The starting design is a 65-residue minibinder modelled against the speckle type BTB/POZ protein of Myotis. Its third strand pairs with a target strand, while its first helix and other strands rest against the target's helices.

Target sequence: MQWSRTKSRIEIIDMEPGVFNEMMCFIYTEKAPNLDKMVDGLLAAADKYALELLKVMCEEALCRHLSEENAAEMLTLADLHRADQLKPQAVDFINSHAEDILETEEWQAMVGSHPHLVAANSPQSLT

Starting binder sequence: SRWEQLRRLLDQHPPAPESDDYEVLDEMLFEGEDDEGRPVRVRPLDLEEDGRTVLRIDVSVREPQ

Predicted structure:
Amino acid sequence: MQWSRTKSRIEIIDMEPGVFNEMMCFIYTEKAPNLDKMVDGLLAAADKYALELLKVMCEEALCRHLSEENAAEMLTLADLHRADQLKPQAVDFINSHAEDILETEEWQAMVGSHPHLVAANSPQSLT
Amino acid sequence: SRWEQLRRLLDQHPPAPESDDYEVLDEMLFEGEDDEGRPVRVRPLDLEEDGRTVLRIDVSVREPQ
Repeated sequence: MQWSRTKSRIEIIDMEPGVFNEMMCFIYTEKAPNLDKMVDGLLAAADKYALELLKVMCEEALCRHLSEENAAEMLTLADLHRADQLKPQAVDFINSHAEDILETEEWQAMVGSHPHLVAANSPQSLT
Repeated sequence: SRWEQLRRLLDQHPPAPESDDYEVLDEMLFEGEDDEGRPVRVRPLDLEEDGRTVLRIDVSVREPQ
């Protein structure tokens, strides 16, 4: 048995090694056993390389981890990566917990850096 | 196919710089078959003299004799 190299050596410049390994595992097995440990990076990779099922898996994991502390960040990630399953869940979570979330440092940071998301997704903008 | 997804992804990346000093690591990132049924494996590359971490991979196809 003999191995040959036909276009065999490639440089990956756009993701962390752990994220690449998990993405390869998904392509090979359709499973991502370490997804929860690197979900942000894996979502970015799945979006970039159009791995639709992996993207949905990442969005489901992010939805499970929604909290008052991270909801603003989740909305930002959903917008950045066009995460159409995560975004409405994050908006609903923010609306349901608005009293507690609007005072968080994460929300205030999002107001400063992504004001378009505040204007478009604020509970007051829906009236 | 899984190989077609992998090949499309890999084709979007530049070739690694030429070097005789690469070491193929003892980790399998992907093992499967191409569209012609040839065994394919993907493994990490390490460069002994590289002072920083850069992700590189070796893609090998087993040719019939």

Binder Leu55, Ile57 and Val59 form backbone hydrogen bonds with target Ile12, Ile10 and Ser8, and binder Leu9 and Phe30 cover hydrophobic surface nearby. All structures here, and all gains, losses and neutral effects, are computational estimates rather than measurements. Each candidate makes one change to the baseline, the best binder so far.

Problem: Quick check on p.Val59Gln: predicted gain, loss, or wash?

Solution: A large loss. Val59 pairs with target Ser8 through its backbone, but the glutamine candidate cannot be placed reliably. Glutamine has the same backbone groups, so the cause may be the loss of valine's compact, strand-favoring side chain.

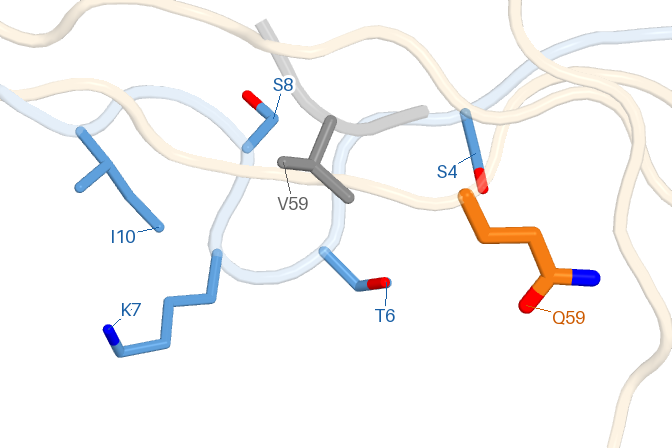
p.Val59Gln is laid onto the earlier pose, with the old side chain gray, the new one orange and target residues, including Lys7, Ser8 and Ile10, blue. Only one of the repeated predictions is pictured each time, with dashes for its possible hydrogen bonds; the text counts only contacts that most of the models share.

Problem: Computed verdict on p.Leu9Asp?

Solution: Strongly detrimental. Leu9, in the first helix, nestles against target Phe20, Met23 and Tyr49. Aspartate yields no dependable pose, probably because burying a charge among these hydrophobic groups is costly.

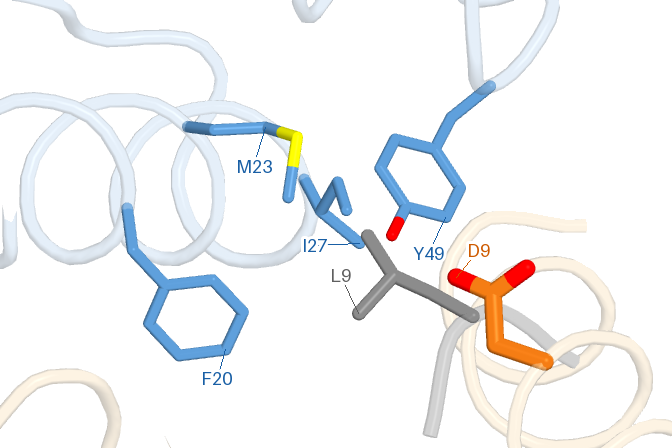
p.Leu9Asp is shown with target Phe20, Met23, Ile27 and Tyr49.

Problem: Does p.Tyr22Phe make the modelled association less stable?

Solution: No, predicted stability is about the same, so the baseline stays. Loop residue Tyr22 rests on target Arg9, which phenylalanine only grazes. Contacts elsewhere come and go, and the hydroxyl appears dispensable.

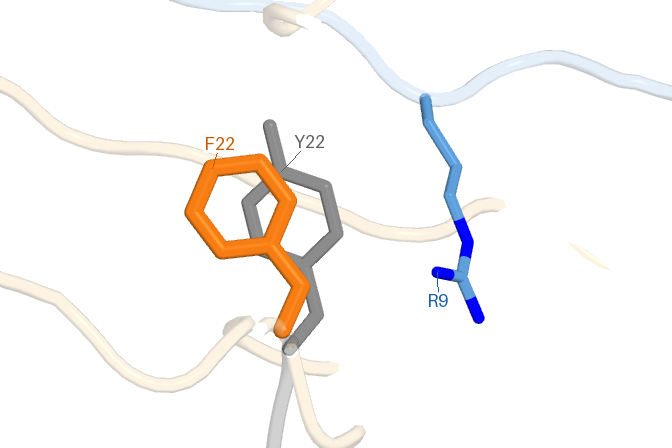
p.Tyr22Phe appears beside target Arg9, with the old binder laid onto the new pose.

Problem: With p.Pro39Trp, is the binder expected to become less sticky?

Solution: No, it is predicted to be about equally sticky, and the change is dropped. Pro39, in the second strand, hardly reaches target Trp3. Tryptophan lies against it, but a hydrogen bond from binder Val61 to target Ser4 disappears, possibly offsetting that contact.

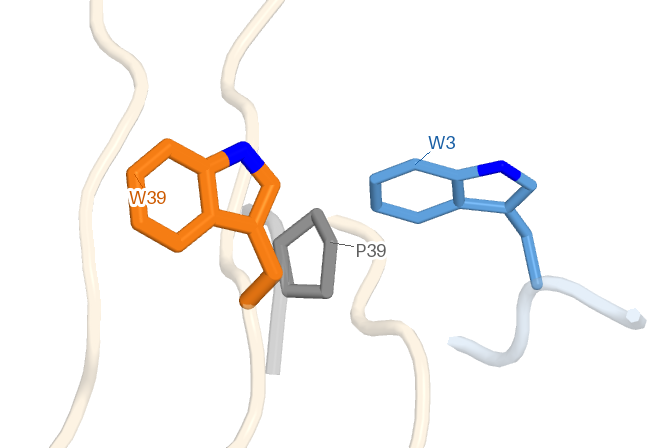
p.Pro39Trp is shown with target Trp3.

Problem: Is predicted binding enhanced by p.Arg56Trp?

Solution: No, it is greatly diminished in the model. Arg56, in the third strand, forms a salt bridge with target Glu11. A bulky, neutral ring cannot replace that pairing, which may be why this candidate's placement is uncertain.

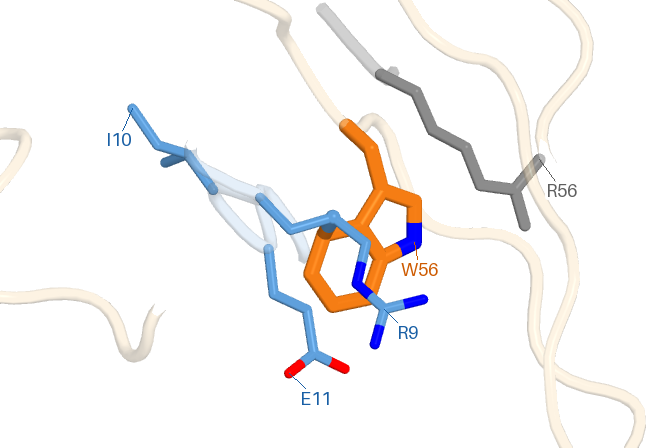
p.Arg56Trp is shown with target Arg9, Ile10 and Glu11.

Problem: Quick check on p.Pro44Ala: predicted gain, loss, or wash?

Solution: A gain, and this becomes the baseline. Pro44, in the second strand, has no consistent target contact, whereas alanine meets target Phe20. Removing proline restores a backbone NH and may let the strand settle. Binder Met28 and Phe30 also reach target Asn21, although binder Pro14 loses its backbone bond to target Glu11.

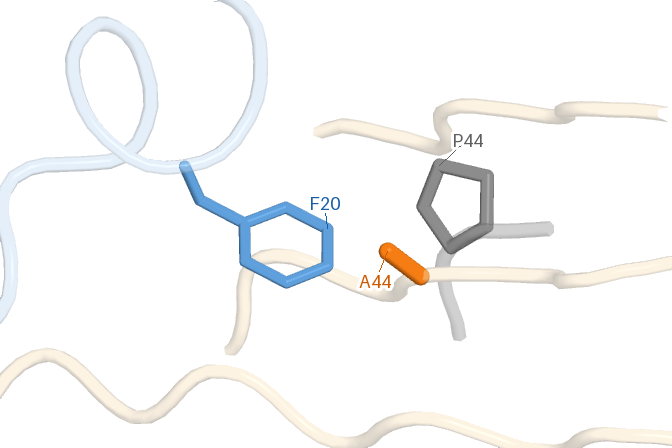
p.Pro44Ala is shown with target Phe20.

Problem: Computed verdict on p.Phe30Ile?

Solution: Detrimental. Phe30, in the first strand, touches target Asn21 and Met24; isoleucine touches target Met24 and Cys25. The binder shifts, and its Ala44 leaves target Phe20. A branched side chain seems a poor substitute for a flat ring here.

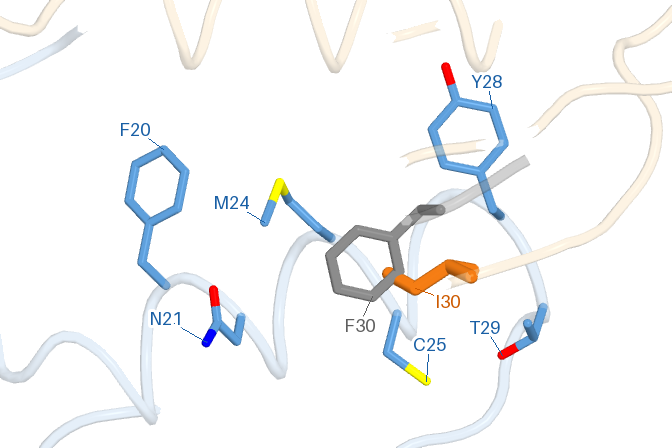
p.Phe30Ile is shown with target Asn21, Met24, Cys25 and Tyr28.

Problem: Does p.Arg52Lys make the modelled association less stable?

Solution: No, computed stability is similar, and arginine stays. Arg52, in the third strand, only brushes target Ile13, and lysine makes no lasting contact, so little seems to be at stake.

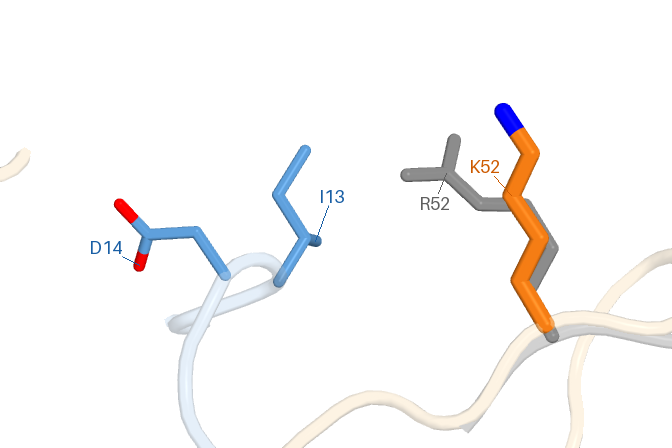
p.Arg52Lys is shown with target Ile13 and Asp14.

Problem: With p.Arg56Asn, is the binder expected to become less sticky?

Solution: Yes, it is predicted to be less sticky. In this baseline, Arg56 lies along target Arg9 and Glu11, despite sharing the former's charge. Asparagine gives no trustworthy pose, suggesting that length, positive charge or both matter.

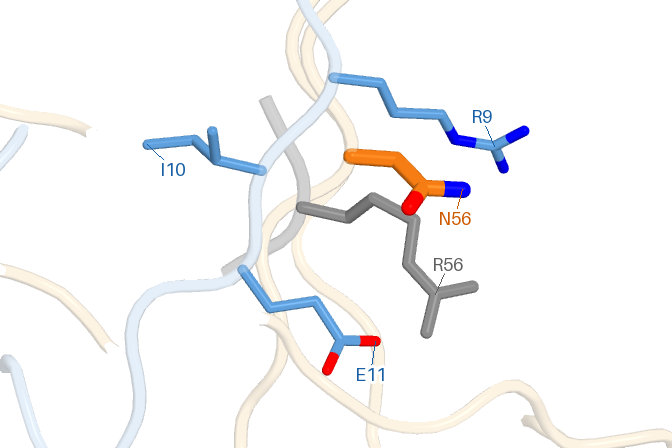
p.Arg56Asn is laid onto the earlier pose beside target Arg9, Ile10 and Glu11.

Problem: Is predicted binding enhanced by p.Arg56Lys?

Solution: No, the prediction is essentially unaltered, and the baseline stands. Lysine still rests on target Arg9, though not Glu11, while binder Asp11 and Asp58 gain salt bridges to target Lys7 and Arg5. Set against tryptophan and asparagine, this suggests the position suits a long, flexible, positive side chain.

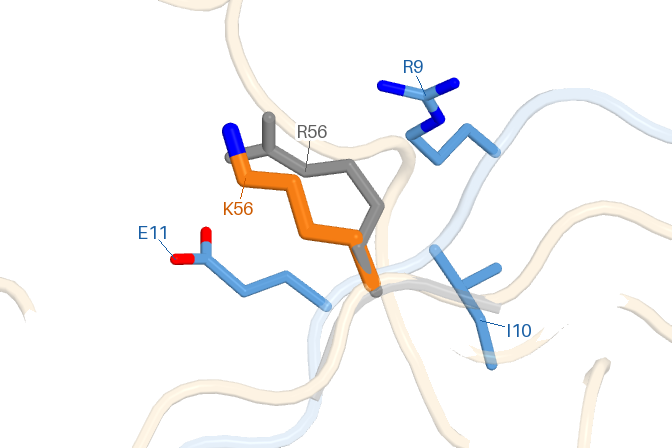
p.Arg56Lys is shown with target Arg9, Ile10 and Glu11.

Problem: Quick check on p.Ala16Gln: predicted gain, loss, or wash?

Solution: A loss. Loop residue Ala16 fits against target Arg9, Ile10 and Glu11. Glutamine preserves the backbone hydrogen bond to target Arg9 but loses the packing against it, so a small residue may fit more closely.

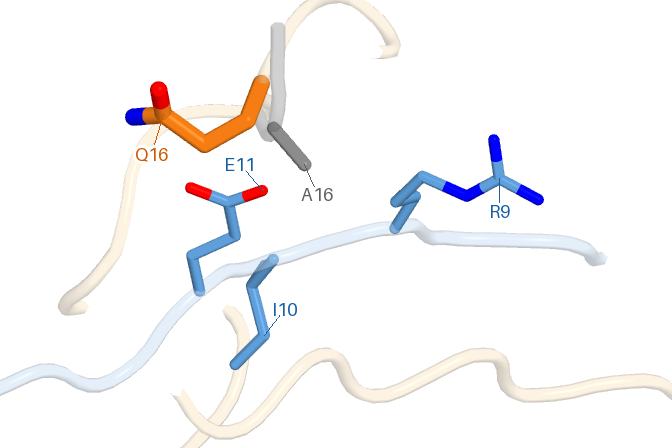
p.Ala16Gln is shown with target Arg9, Ile10 and Glu11.

Problem: Computed verdict on p.Phe30Tyr?

Solution: Neutral, and it is not adopted. Tyrosine keeps the contacts with target Asn21 and Met24, adds target Phe20, and hydrogen-bonds to that asparagine. Binder Met28 meanwhile leaves target Asn21. The ring seems to matter more than the hydroxyl.

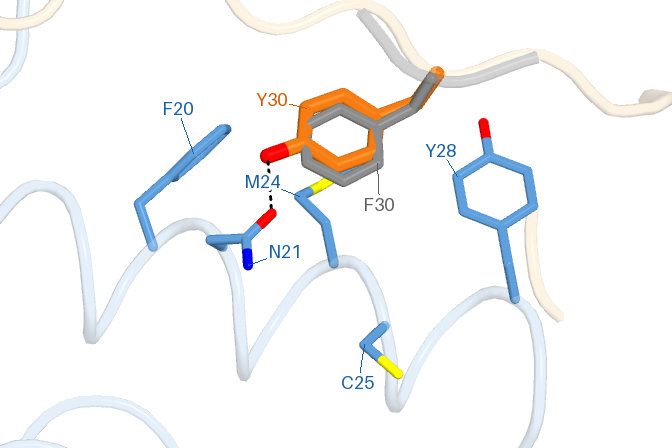
p.Phe30Tyr is shown with target Phe20, Asn21 and Met24.

Problem: Does p.Asp46Asn make the modelled association less stable?

Solution: No, it is predicted to become more stable, and the change joins p.Pro44Ala in the baseline. Asp46, in the second strand, sits against target Pro17; asparagine instead hydrogen-bonds to target Asn21. A neutral amide may suit the rim of this hydrophobic patch better than a charge. Nearby packing also rearranges, with binder Ala44 reaching target Met24.

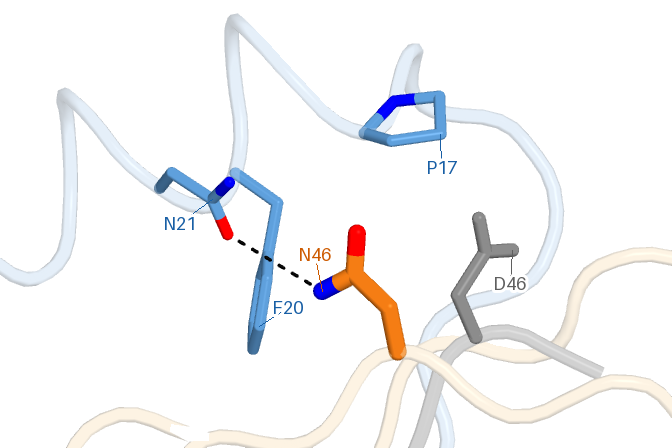
p.Asp46Asn is shown with target Pro17, Phe20 and Asn21.

Problem: With p.Leu55Asn, is the binder expected to become less sticky?

Solution: No, it is predicted to be stickier, and this too enters the baseline. Leu55, in the third strand, touches target Ile12, Met15, Pro17 and Phe20. Asparagine keeps the strand pairing and the packing against target Ile12 and Phe20, and adds hydrogen bonds to the backbone of target Ile12 and Met15. Satisfying those polar groups plausibly outweighs the lost hydrophobic contact.

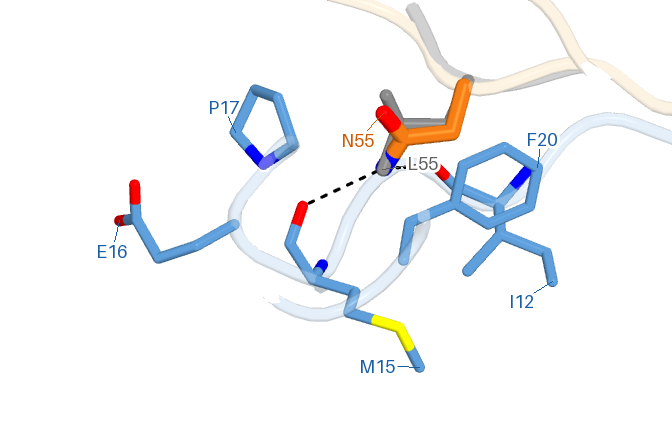
p.Leu55Asn is shown with target Ile12, Met15, Pro17 and Phe20.

Problem: Is predicted binding enhanced by p.Thr53Met?

Solution: No, the estimate hardly moves, and threonine stays. Either residue at this third-strand position leans on target Pro17, and methionine's extra length finds no new partner.

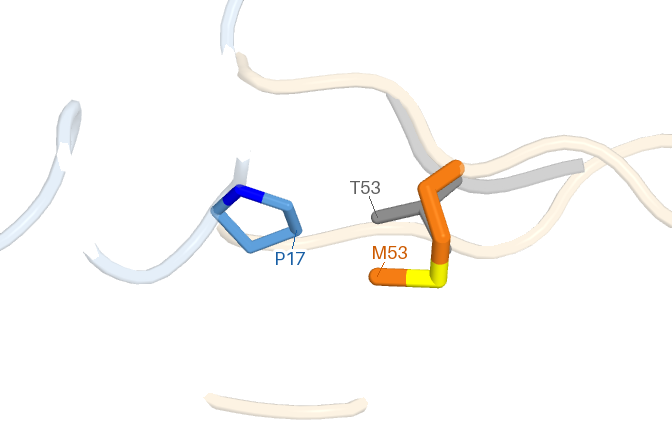
p.Thr53Met is shown with target Pro17.

Problem: Quick check on p.Phe30Tyr in the updated baseline: predicted gain, loss, or wash?

Solution: A wash, so phenylalanine stays. Both rings now cover target Met24 and Tyr28, and the hydroxyl adds no hydrogen bond to the target.

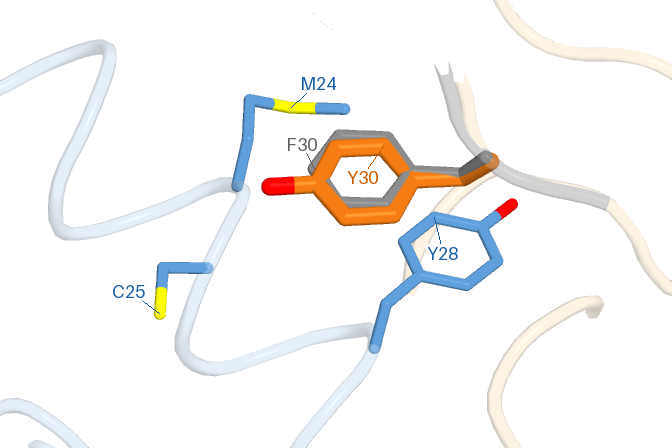
p.Phe30Tyr is shown with target Met24, Cys25 and Tyr28.

The best design overall is p.Pro44Ala/p.Asp46Asn/p.Leu55Asn. It is predicted to be far better than the start, with a confidently modelled interface.

Final binder sequence: SRWEQLRRLLDQHPPAPESDDYEVLDEMLFEGEDDEGRPVRVRALNLEEDGRTVNRIDVSVREPQ

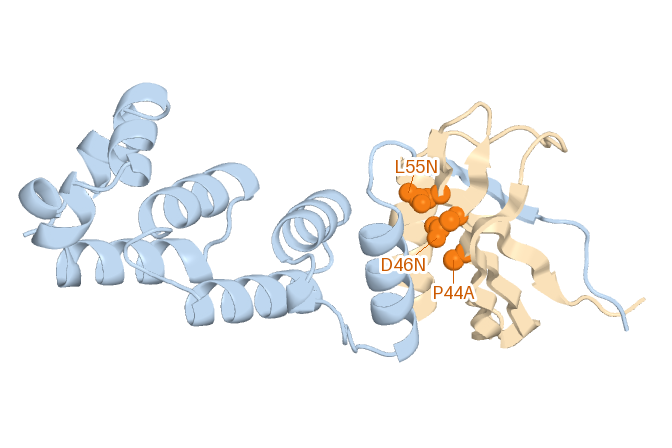
The final complex shows the target in pale blue and the binder in pale orange, with the side chains of p.Pro44Ala/p.Asp46Asn/p.Leu55Asn as orange spheres.

Against this target, the predictions favor backbone pairing through binder positions 55, 57, 59 and 61, alongside hydrophobic cover for the target's helices. That cover includes leucine at binder position 9 against target Met23 and Tyr49, an aromatic ring at 30 against target Met24 and Tyr28, and alanine at 44 against target Phe20. They also favor neutral amides where hydrogen-bond partners are available: binder Asn46 for target Asn21, and binder Asn55 for the backbone of target Ile12 and Met15. Near target Arg9 and Glu11, the binder fares best with a small residue at 16 and arginine or lysine at 56.

The predictions argue against aspartate at binder position 9, glutamine at 16 or 59, isoleucine at 30, proline at 44, and tryptophan or asparagine at 56. Extra bulk at 39 or 53 brings no computed benefit.